User: What surface does this minibinder cover on the MULE transposase domain-containing protein of Acyrthosiphon pisum?

Target: MVFGKLFQIIKNLILKIITRFFQQALVVNGRSVGVIFANMDAVNKYREELATVTLVGIDGTFKTVPRVPADLKCFLTIQVVFKSVSFPMVYALLGSMTEEVYAALFDIVRNILPLNYQRVCFITAN

Starting binder: NEKETIEEIGTLVMLVIAAQMLKNGGSSSIEELVEESTEEILKILKKRYSDEEAEKILEEIEENL

The predicted pose of the binder on its target:
């Protein structure tokens, strides 16, 4: 099968996202209910700066999302604020928005974002 | 605007990948995941953009991730 240039560009981007950004599935009660992405190269490069962050934004999109093939309901972006600029660090795609799912998400975030959690204030944008 | 389009399409790409990962309790093959996600995204982009426009959008997404 002959693939065009656009097909190859999409494929390469998807490979990069899966191999370099994908962190883990979010599992609650034995079910995969979400997917977590983060650029760990960026996290590790800016580890010292991340330790100084005091403000973290959580931005959620609840607009109608295509439900095929999976019933995903929410796209969350976790952004750190550094020198008055927001930087997206973690992306979470969630199939439900229960307290249990959010608690599991933030356990993962604590494992992958090296923030000073004693100092950080979390705010929601929506 | 161009920034909103890049964010919207970037979100869509991640959504498609995540949906494919969760399909049937998780794909067992990275090859299948990549192929199916690529085909779905190609369909969406060809309905909305010329190949040139879509290529530009995808390059910007990669740079902003």
């Amino acid at each position: 099968m002959v693939f065009g240039k656009l097909f190859q560009i999409i494929k390469n981007l998807i490979l990069k996202i899966i191999t370099r950004f994908f962190q883990q599935a979010l599992v609650v009660n034995g079910r995969s209910v979400g997917v977590i992405f983060a650029n760990m190269d960026a996290v590790n490069k800016y580890r010292e700066e991340l330790a100084t962050v005091t403000l973290v934004g959580i931005d959620g999109t609840f607009k109608t999302v295509p439900r095929v093939p999976a019933d995903l309901k929410c796209f969350l972006t976790i952004q750190v604020v550094f020198k008055s600029v927001s930087f997206p660090m973690v992306y979470a795609l969630l199939g439900s928005m229960t307290e249990e799912v959010y608690a599991a998400l933030f356990d993962i975030v604590r494992n992958i974002l090296p923030l000073n959690y004693q100092r950080v204030c979390f705010i929601t944008a929506n | 605007n161009e920034k909103e389009t890049i964010e919207e399409i970037g979100t869509l790409v991640m959504l498609v990948i995540a949906a494919q990962m969760l399909k049937n309790g998780g794909s067992s093959s990275i090859e299948e995941l990549v192929e199916e996600s690529t085909e779905e995204i190609l369909k969406i982009l060809k309905k909305r953009y010329s190949d040139e426009e879509a290529e530009k959008i995808l390059e910007e997404i990669e740079e902003n991730l």

Reply: It covers a largely hydrophobic helical face, from target K5 to F21, and neighboring strands bearing V35, F37, F75 and L93. The binder's first helix lies mainly against the strands, and its other two follow the helical face. All structures and effects on binding here are computed, not measured. Each design is compared with the baseline, the best so far.

User: What about L22Y, E35D and K46F? Binder L22 contacts target V35 and L72; the others graze target F7 and L6.

Reply: Predicted binding is about unchanged, so the baseline stays. Y22 hydrogen-bonds to target D71, D35 pairs with target K11, and F46 meets target F3 and L6. Packing lost elsewhere may offset these additions.

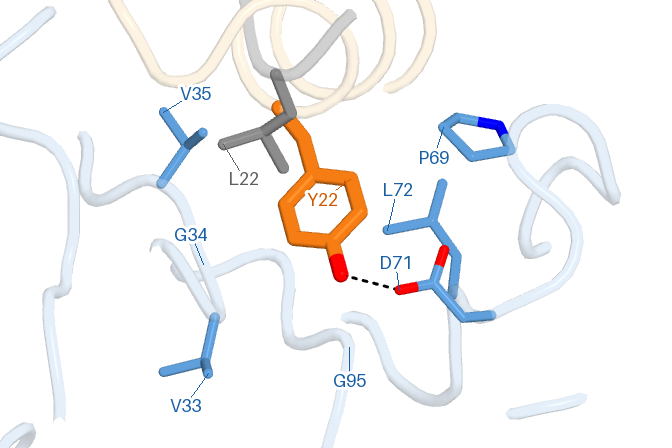
L22Y near target D71 and L72, with the old side chain gray, the new orange and target residues blue. In every panel, a dashed line is a polar contact in that particular model; the text goes by what most predictions agree on, which may be fewer bonds.

User: And T38E with L65R? T38 sits against target F7, I10 and K11, and L65 against target I17 and F21.

Reply: The predicted loss is large, and no reliable pose emerges. Both substitutions put charge against hydrophobic surface, a likely cost.

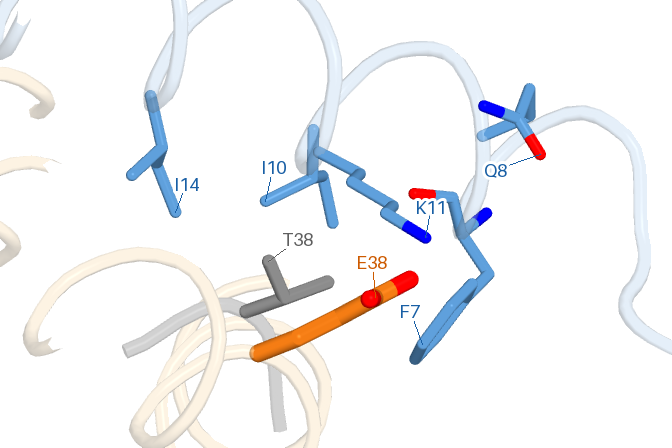
T38E, overlaid on the earlier pose, near target F7, I10 and K11.

User: How do V13A, K23R and V34I fare? V13 grazes target I17, K23 has no steady partner, and V34 contacts target K11, I14 and L15.

Reply: They give a predicted loss. I34 loses target L15, while A13 and R23 make only glancing contacts. Isoleucine may fit less well, though its effect isn't isolated.

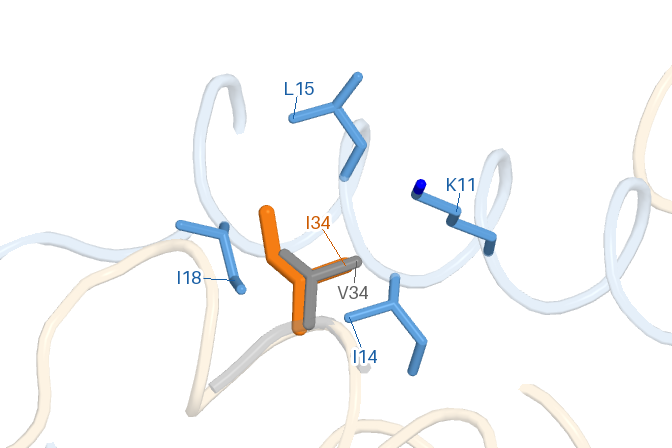
V34I beside target K11, I14 and L15.

User: What of M14R, K23R and L65R? M14 rests on target F75, Y91 and L93, and L65 on target I17 and F21.

Reply: A large predicted loss follows, with no dependable pose. Burying arginine where methionine meets the hydrophobic strands is probably costly, but L65R could also be responsible.

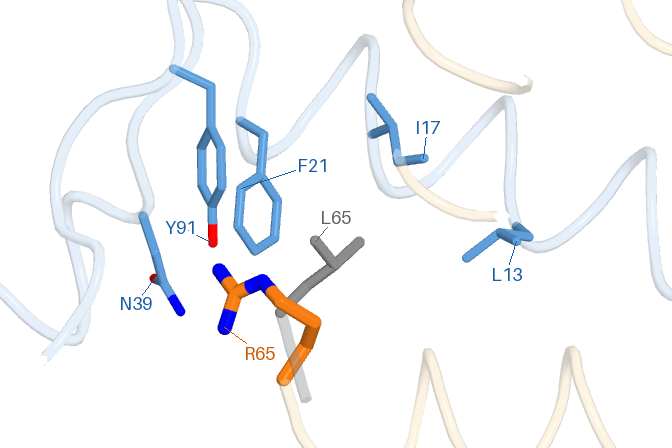
L65R, overlaid on the earlier pose, near target I17 and F21.

User: And Q20I, L45R and L65E? Q20 skims target P69, L45 contacts target I10, and L65 covers target I17 and F21.

Reply: This is also a large predicted loss, and the binder cannot be placed confidently. Replacing two interface leucines with charged residues plausibly disrupts packing.

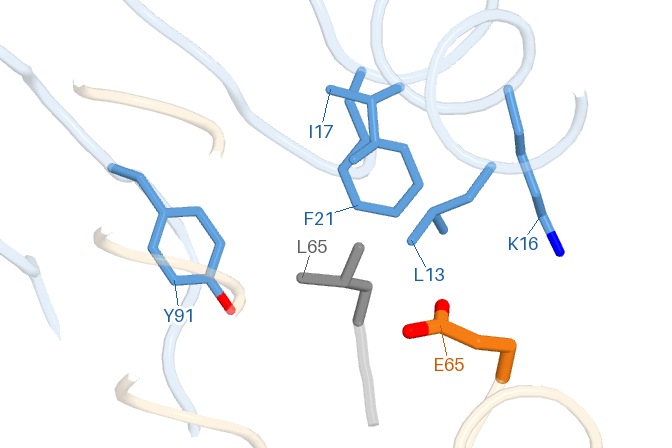
L65E, overlaid on the earlier pose, near target I17 and F21.

User: What do Q20V and L58V do? Q20 skims target P69; L58, in the third helix, contacts target I9 and I10.

Reply: They bring a predicted gain and become the baseline. V20 has no steady partner. V58 keeps both contacts and adds target L13, as do binder V13 and L65. The smaller valine may let the helices settle closer.

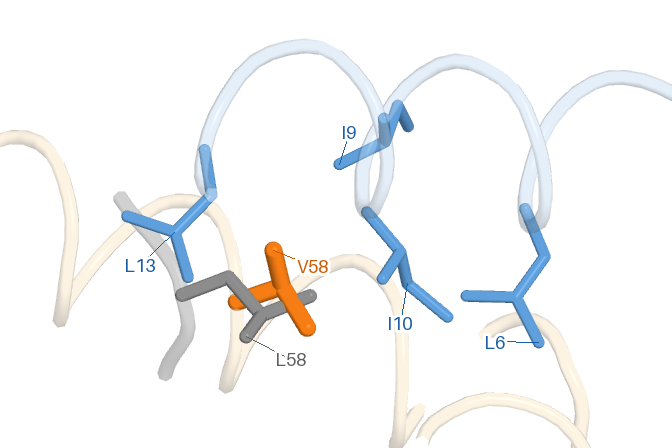
L58V among target I9, I10 and L13.

User: How about T11I and E62I? T11 touches target F75; E62 touches target L13 and forms a salt bridge with target K16.

Reply: The prediction hardly moves, and neither is kept. Both isoleucines retain those neighbors, so hydrophobic packing may compensate for the lost salt bridge.

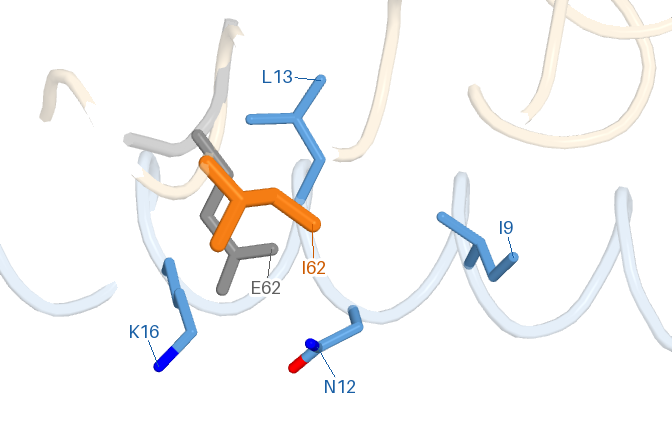
E62I beside target L13 and K16.

User: And L12Y with E59D? L12 has no consistent contact, while E59 lies against target I9.

Reply: The pair shows a predicted loss. Y12 only brushes target P66, and D59 scarcely reaches target I9, probably because aspartate is shorter.

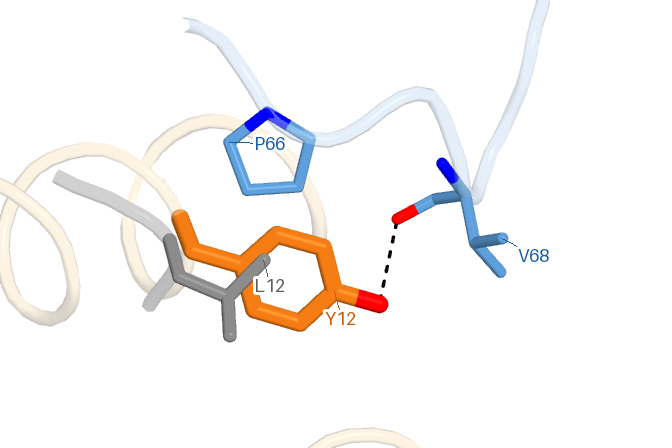
L12Y near target P66 and V68.

User: What about T11I, L15T, I30K and E39K? T11 contacts target F75, and L15 target V65, L72 and L93. I30 and E39 graze target I18 and F7, respectively.

Reply: A predicted gain carries all four into the baseline. I11 keeps target F75, T15 meets target P66 and L93, and K30 leans on target I18, while K39 remains peripheral. Lysine's long hydrocarbon stem may add packing, but no single substitution can take the credit.

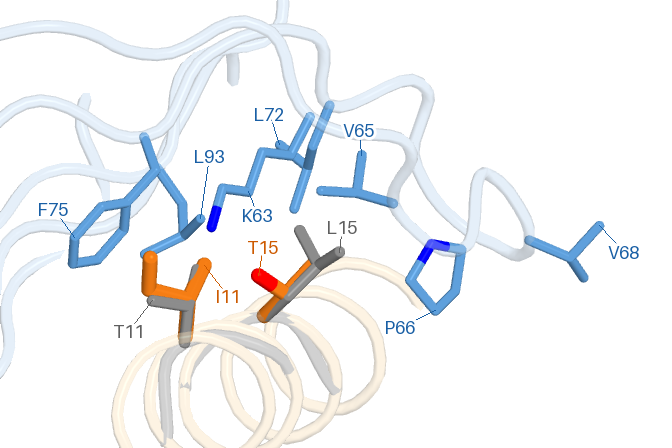
L15T and T11I near target P66, F75 and L93.

User: And E8D, A18D and L65H? E8 lacks a steady partner, A18 nestles against target V35, F37 and L93, and L65 against target L13, K16 and I17.

Reply: The result is a predicted loss, with a shifted pose. D8 and D18 form salt bridges with target K63 and R67, while H65 disengages. The bridges apparently cannot repay the disturbed hydrophobic packing.

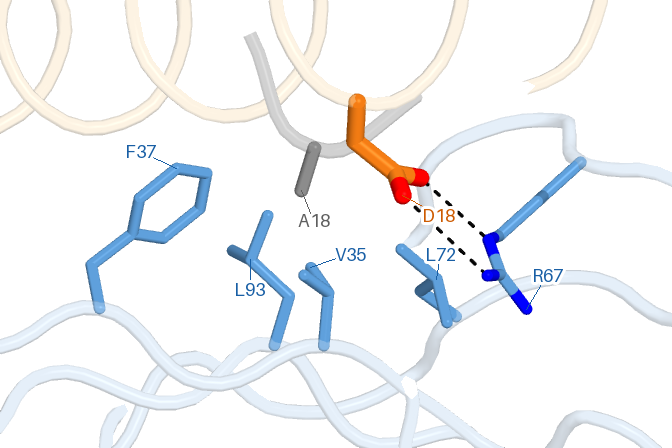
A18D near target V35, F37 and R67.

User: What happens with V16A, E35M, S37P and L65I? V16 has no regular contact, E35 skims target F7 and K11, S37 skims target I14, and L65 contacts target L13, K16 and I17.

Reply: Modelled binding holds level, and the baseline stands. M35 rests on target F7 and K11, and I65 on target I17 and F21, with a backbone hydrogen bond to target N39. Binder V34 and I41 lose target I14, possibly because proline distorts their helix.

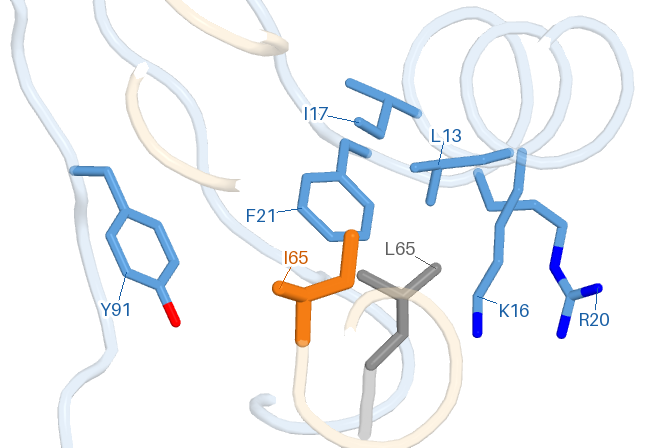
L65I beside target I17 and F21.

User: And V34T with K46L? V34 contacts target K11, I14 and L15; K46 brushes target L6.

Reply: They are about neutral in the prediction and aren't retained. T34 gives up target K11 while L46 settles on target L6, perhaps an even trade.

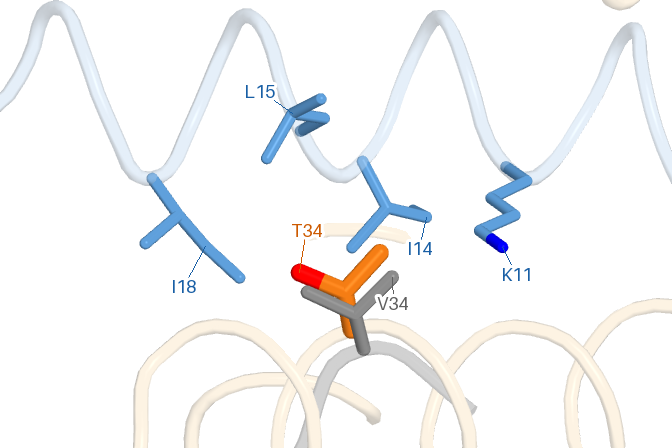
V34T beside target K11, I14 and L15.

User: How do L12F and K46V compare? L12 now rests on target P66, and K46 brushes target L6.

Reply: They produce a predicted loss. F12 moves to target V65, V46 stays marginal, and binder A18 loses target F37. The ring may nudge the first helix, but the contacts give no clear explanation.

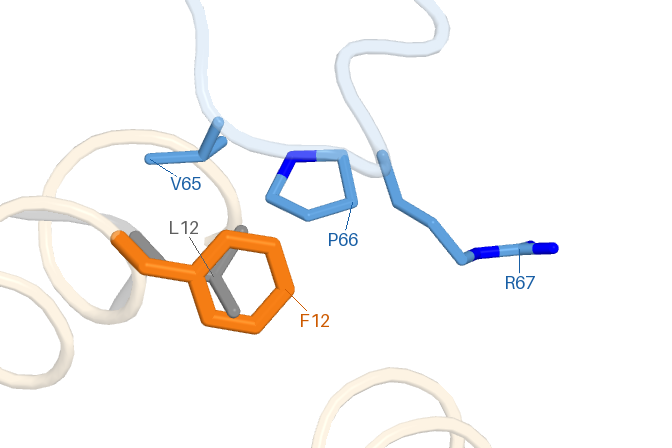
L12F near target V65 and P66.

User: What of L22W, V34Y and L65R? L22 contacts target G34 and V35; binder V34 and L65 lie along the target helix, at I14 and I17 among others.

Reply: The design suffers a large predicted loss. Both rings find extra partners, but the pose shifts, R65 detaches, and binder T38 and L42 lose target I10. Bulk, charge or both may dislodge the binder.

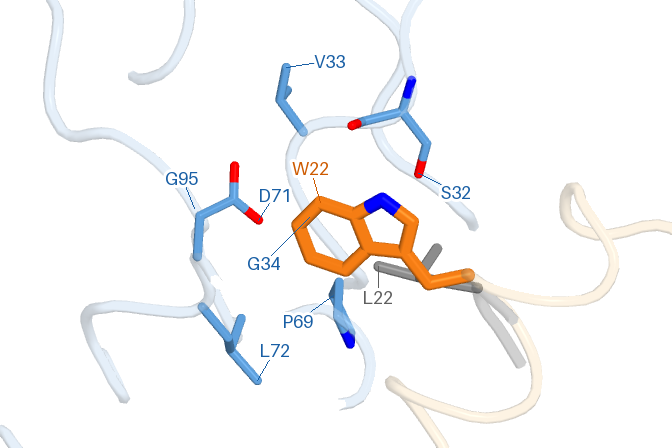
L22W near target S32, V33, G34 and L72.

User: And T38G, I41V and K46R? T38 contacts target F7, I10 and K11, I41 contacts target I10 and I14, and K46 brushes target L6.

Reply: Together they yield a predicted gain and form the new baseline. G38 only skims the target, V41 keeps target I10, and R46 hydrogen-bonds to the backbone of target V2 and F3. Smaller side chains may let the second helix sit closer while arginine secures its end.

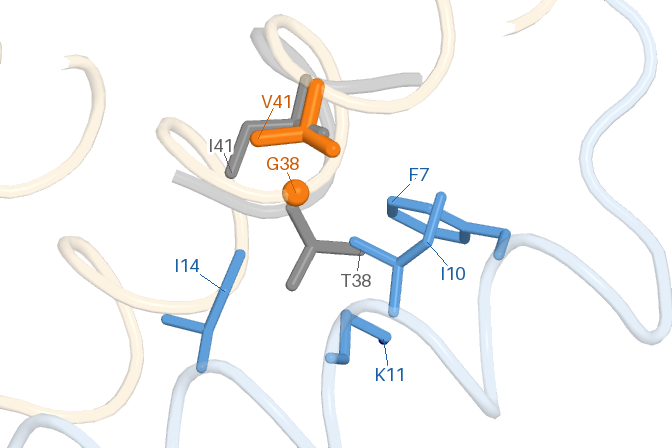
T38G and I41V facing target F7, I10 and I14.

User: What about A18L and L42F? A18 touches target V35 and L93; L42 touches target M1, F3, L6, F7 and I10.

Reply: There is a large predicted loss. F42 keeps the same partners and L18 adds target F37, F75 and Y91, yet binder L12, T15 and I17 shed contacts. Overfilling a snug interface is a plausible cause.

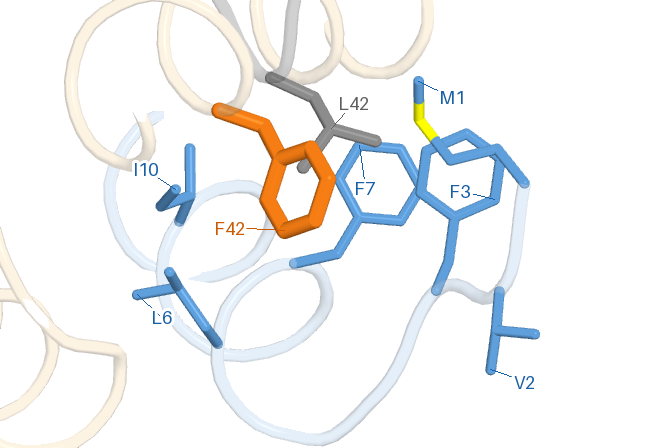
L42F among target F3, L6, F7 and I10.

User: And A19K, G38W and E62D? A19 contacts target P69 and A70, G38 skims the target helix, and E62 pairs with target K16.

Reply: The predicted loss is large here too, and the pose moves. K19 hydrogen-bonds to the backbone of target P69, W38 presses on target F7, I10, K11 and I14, and D62 switches to target K5. Tryptophan may wedge the helices apart.

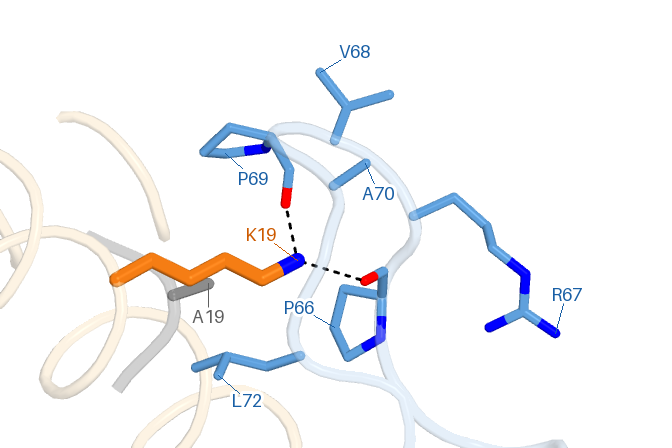
A19K near target P69, A70 and L72.

User: How about I17N with G38V? Binder I17 contacts target I14, I17, I18 and F37, and G38 skims the target helix.

Reply: They cause a large predicted loss. N17 makes only faint contacts, while V38 meets target F7, I10, K11 and I14. Polar asparagine probably suits this oily site poorly, and valine may add crowding.

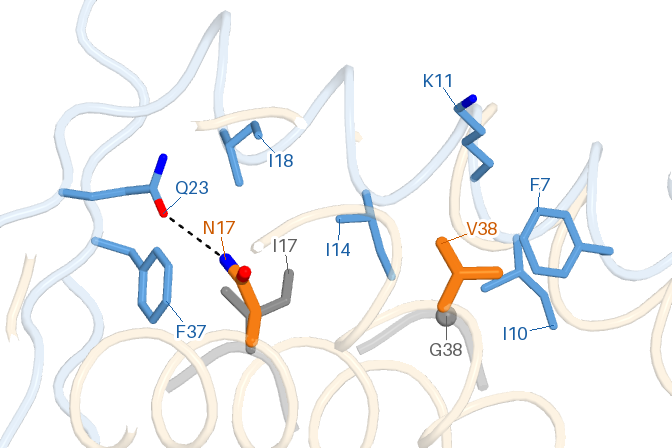
I17N and G38V near target I10, I14, I18 and F37.

User: And E35F with L42I? E35 touches target F7 and pairs with target K11; L42 contacts target M1, F3, L6, F7 and I10.

Reply: Little changes in predicted binding, so the baseline remains. F35 drops the salt bridge and covers target F3 and F7, possibly offsetting I42's loss of target M1 and F3.

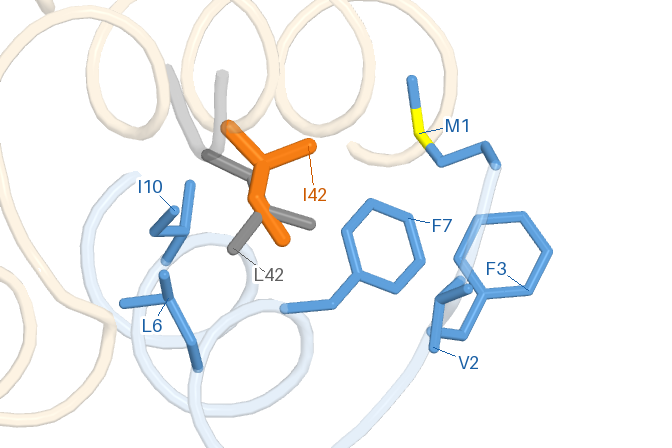
L42I beside target L6, F7 and I10.

User: Which design comes out best?

Reply: The one carrying T11I, L15T, Q20V, I30K, T38G, E39K, I41V, K46R and L58V. It shows a large predicted gain over the start, with a confidently modelled interface.

Its sequence: NEKETIEEIGILVMTVIAAVMLKNGGSSSKEELVEESGKEVLKILRKRYSDEEAEKIVEEIEENL

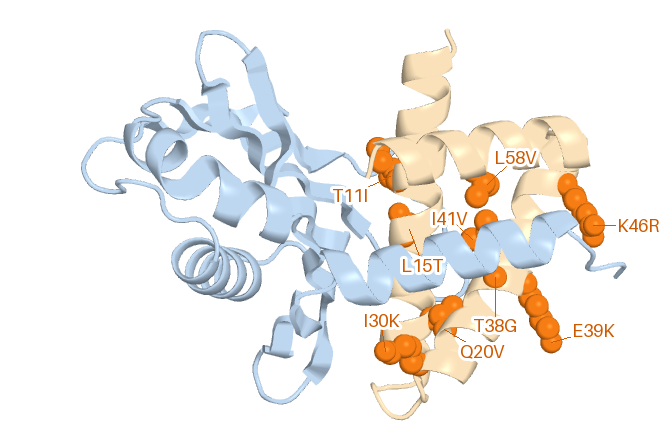
The final complex, with the target pale blue, the binder pale orange and side chains that differ from the start as orange spheres.

User: What does this target want from a binder?

Reply: The predictions favor hydrophobic side chains of modest size. Binder I11, M14, A18, M21 and L22 cover the strands, and binder I17 links strand and helix. Binder V34, V41, L42, L45, V58 and L65 line the target helix. They also favor small residues at binder positions 18 and 38, with charges at the rim, where R46 reaches target backbone and E35, E55 and E62 meet target lysines.

They disfavor charged or polar replacements at binder positions 14, 17, 18, 45 and 65, aromatic rings at 12, and bulk at 18 or 38, even when it adds contacts. Because substitutions come in groups, each of these preferences remains an inference.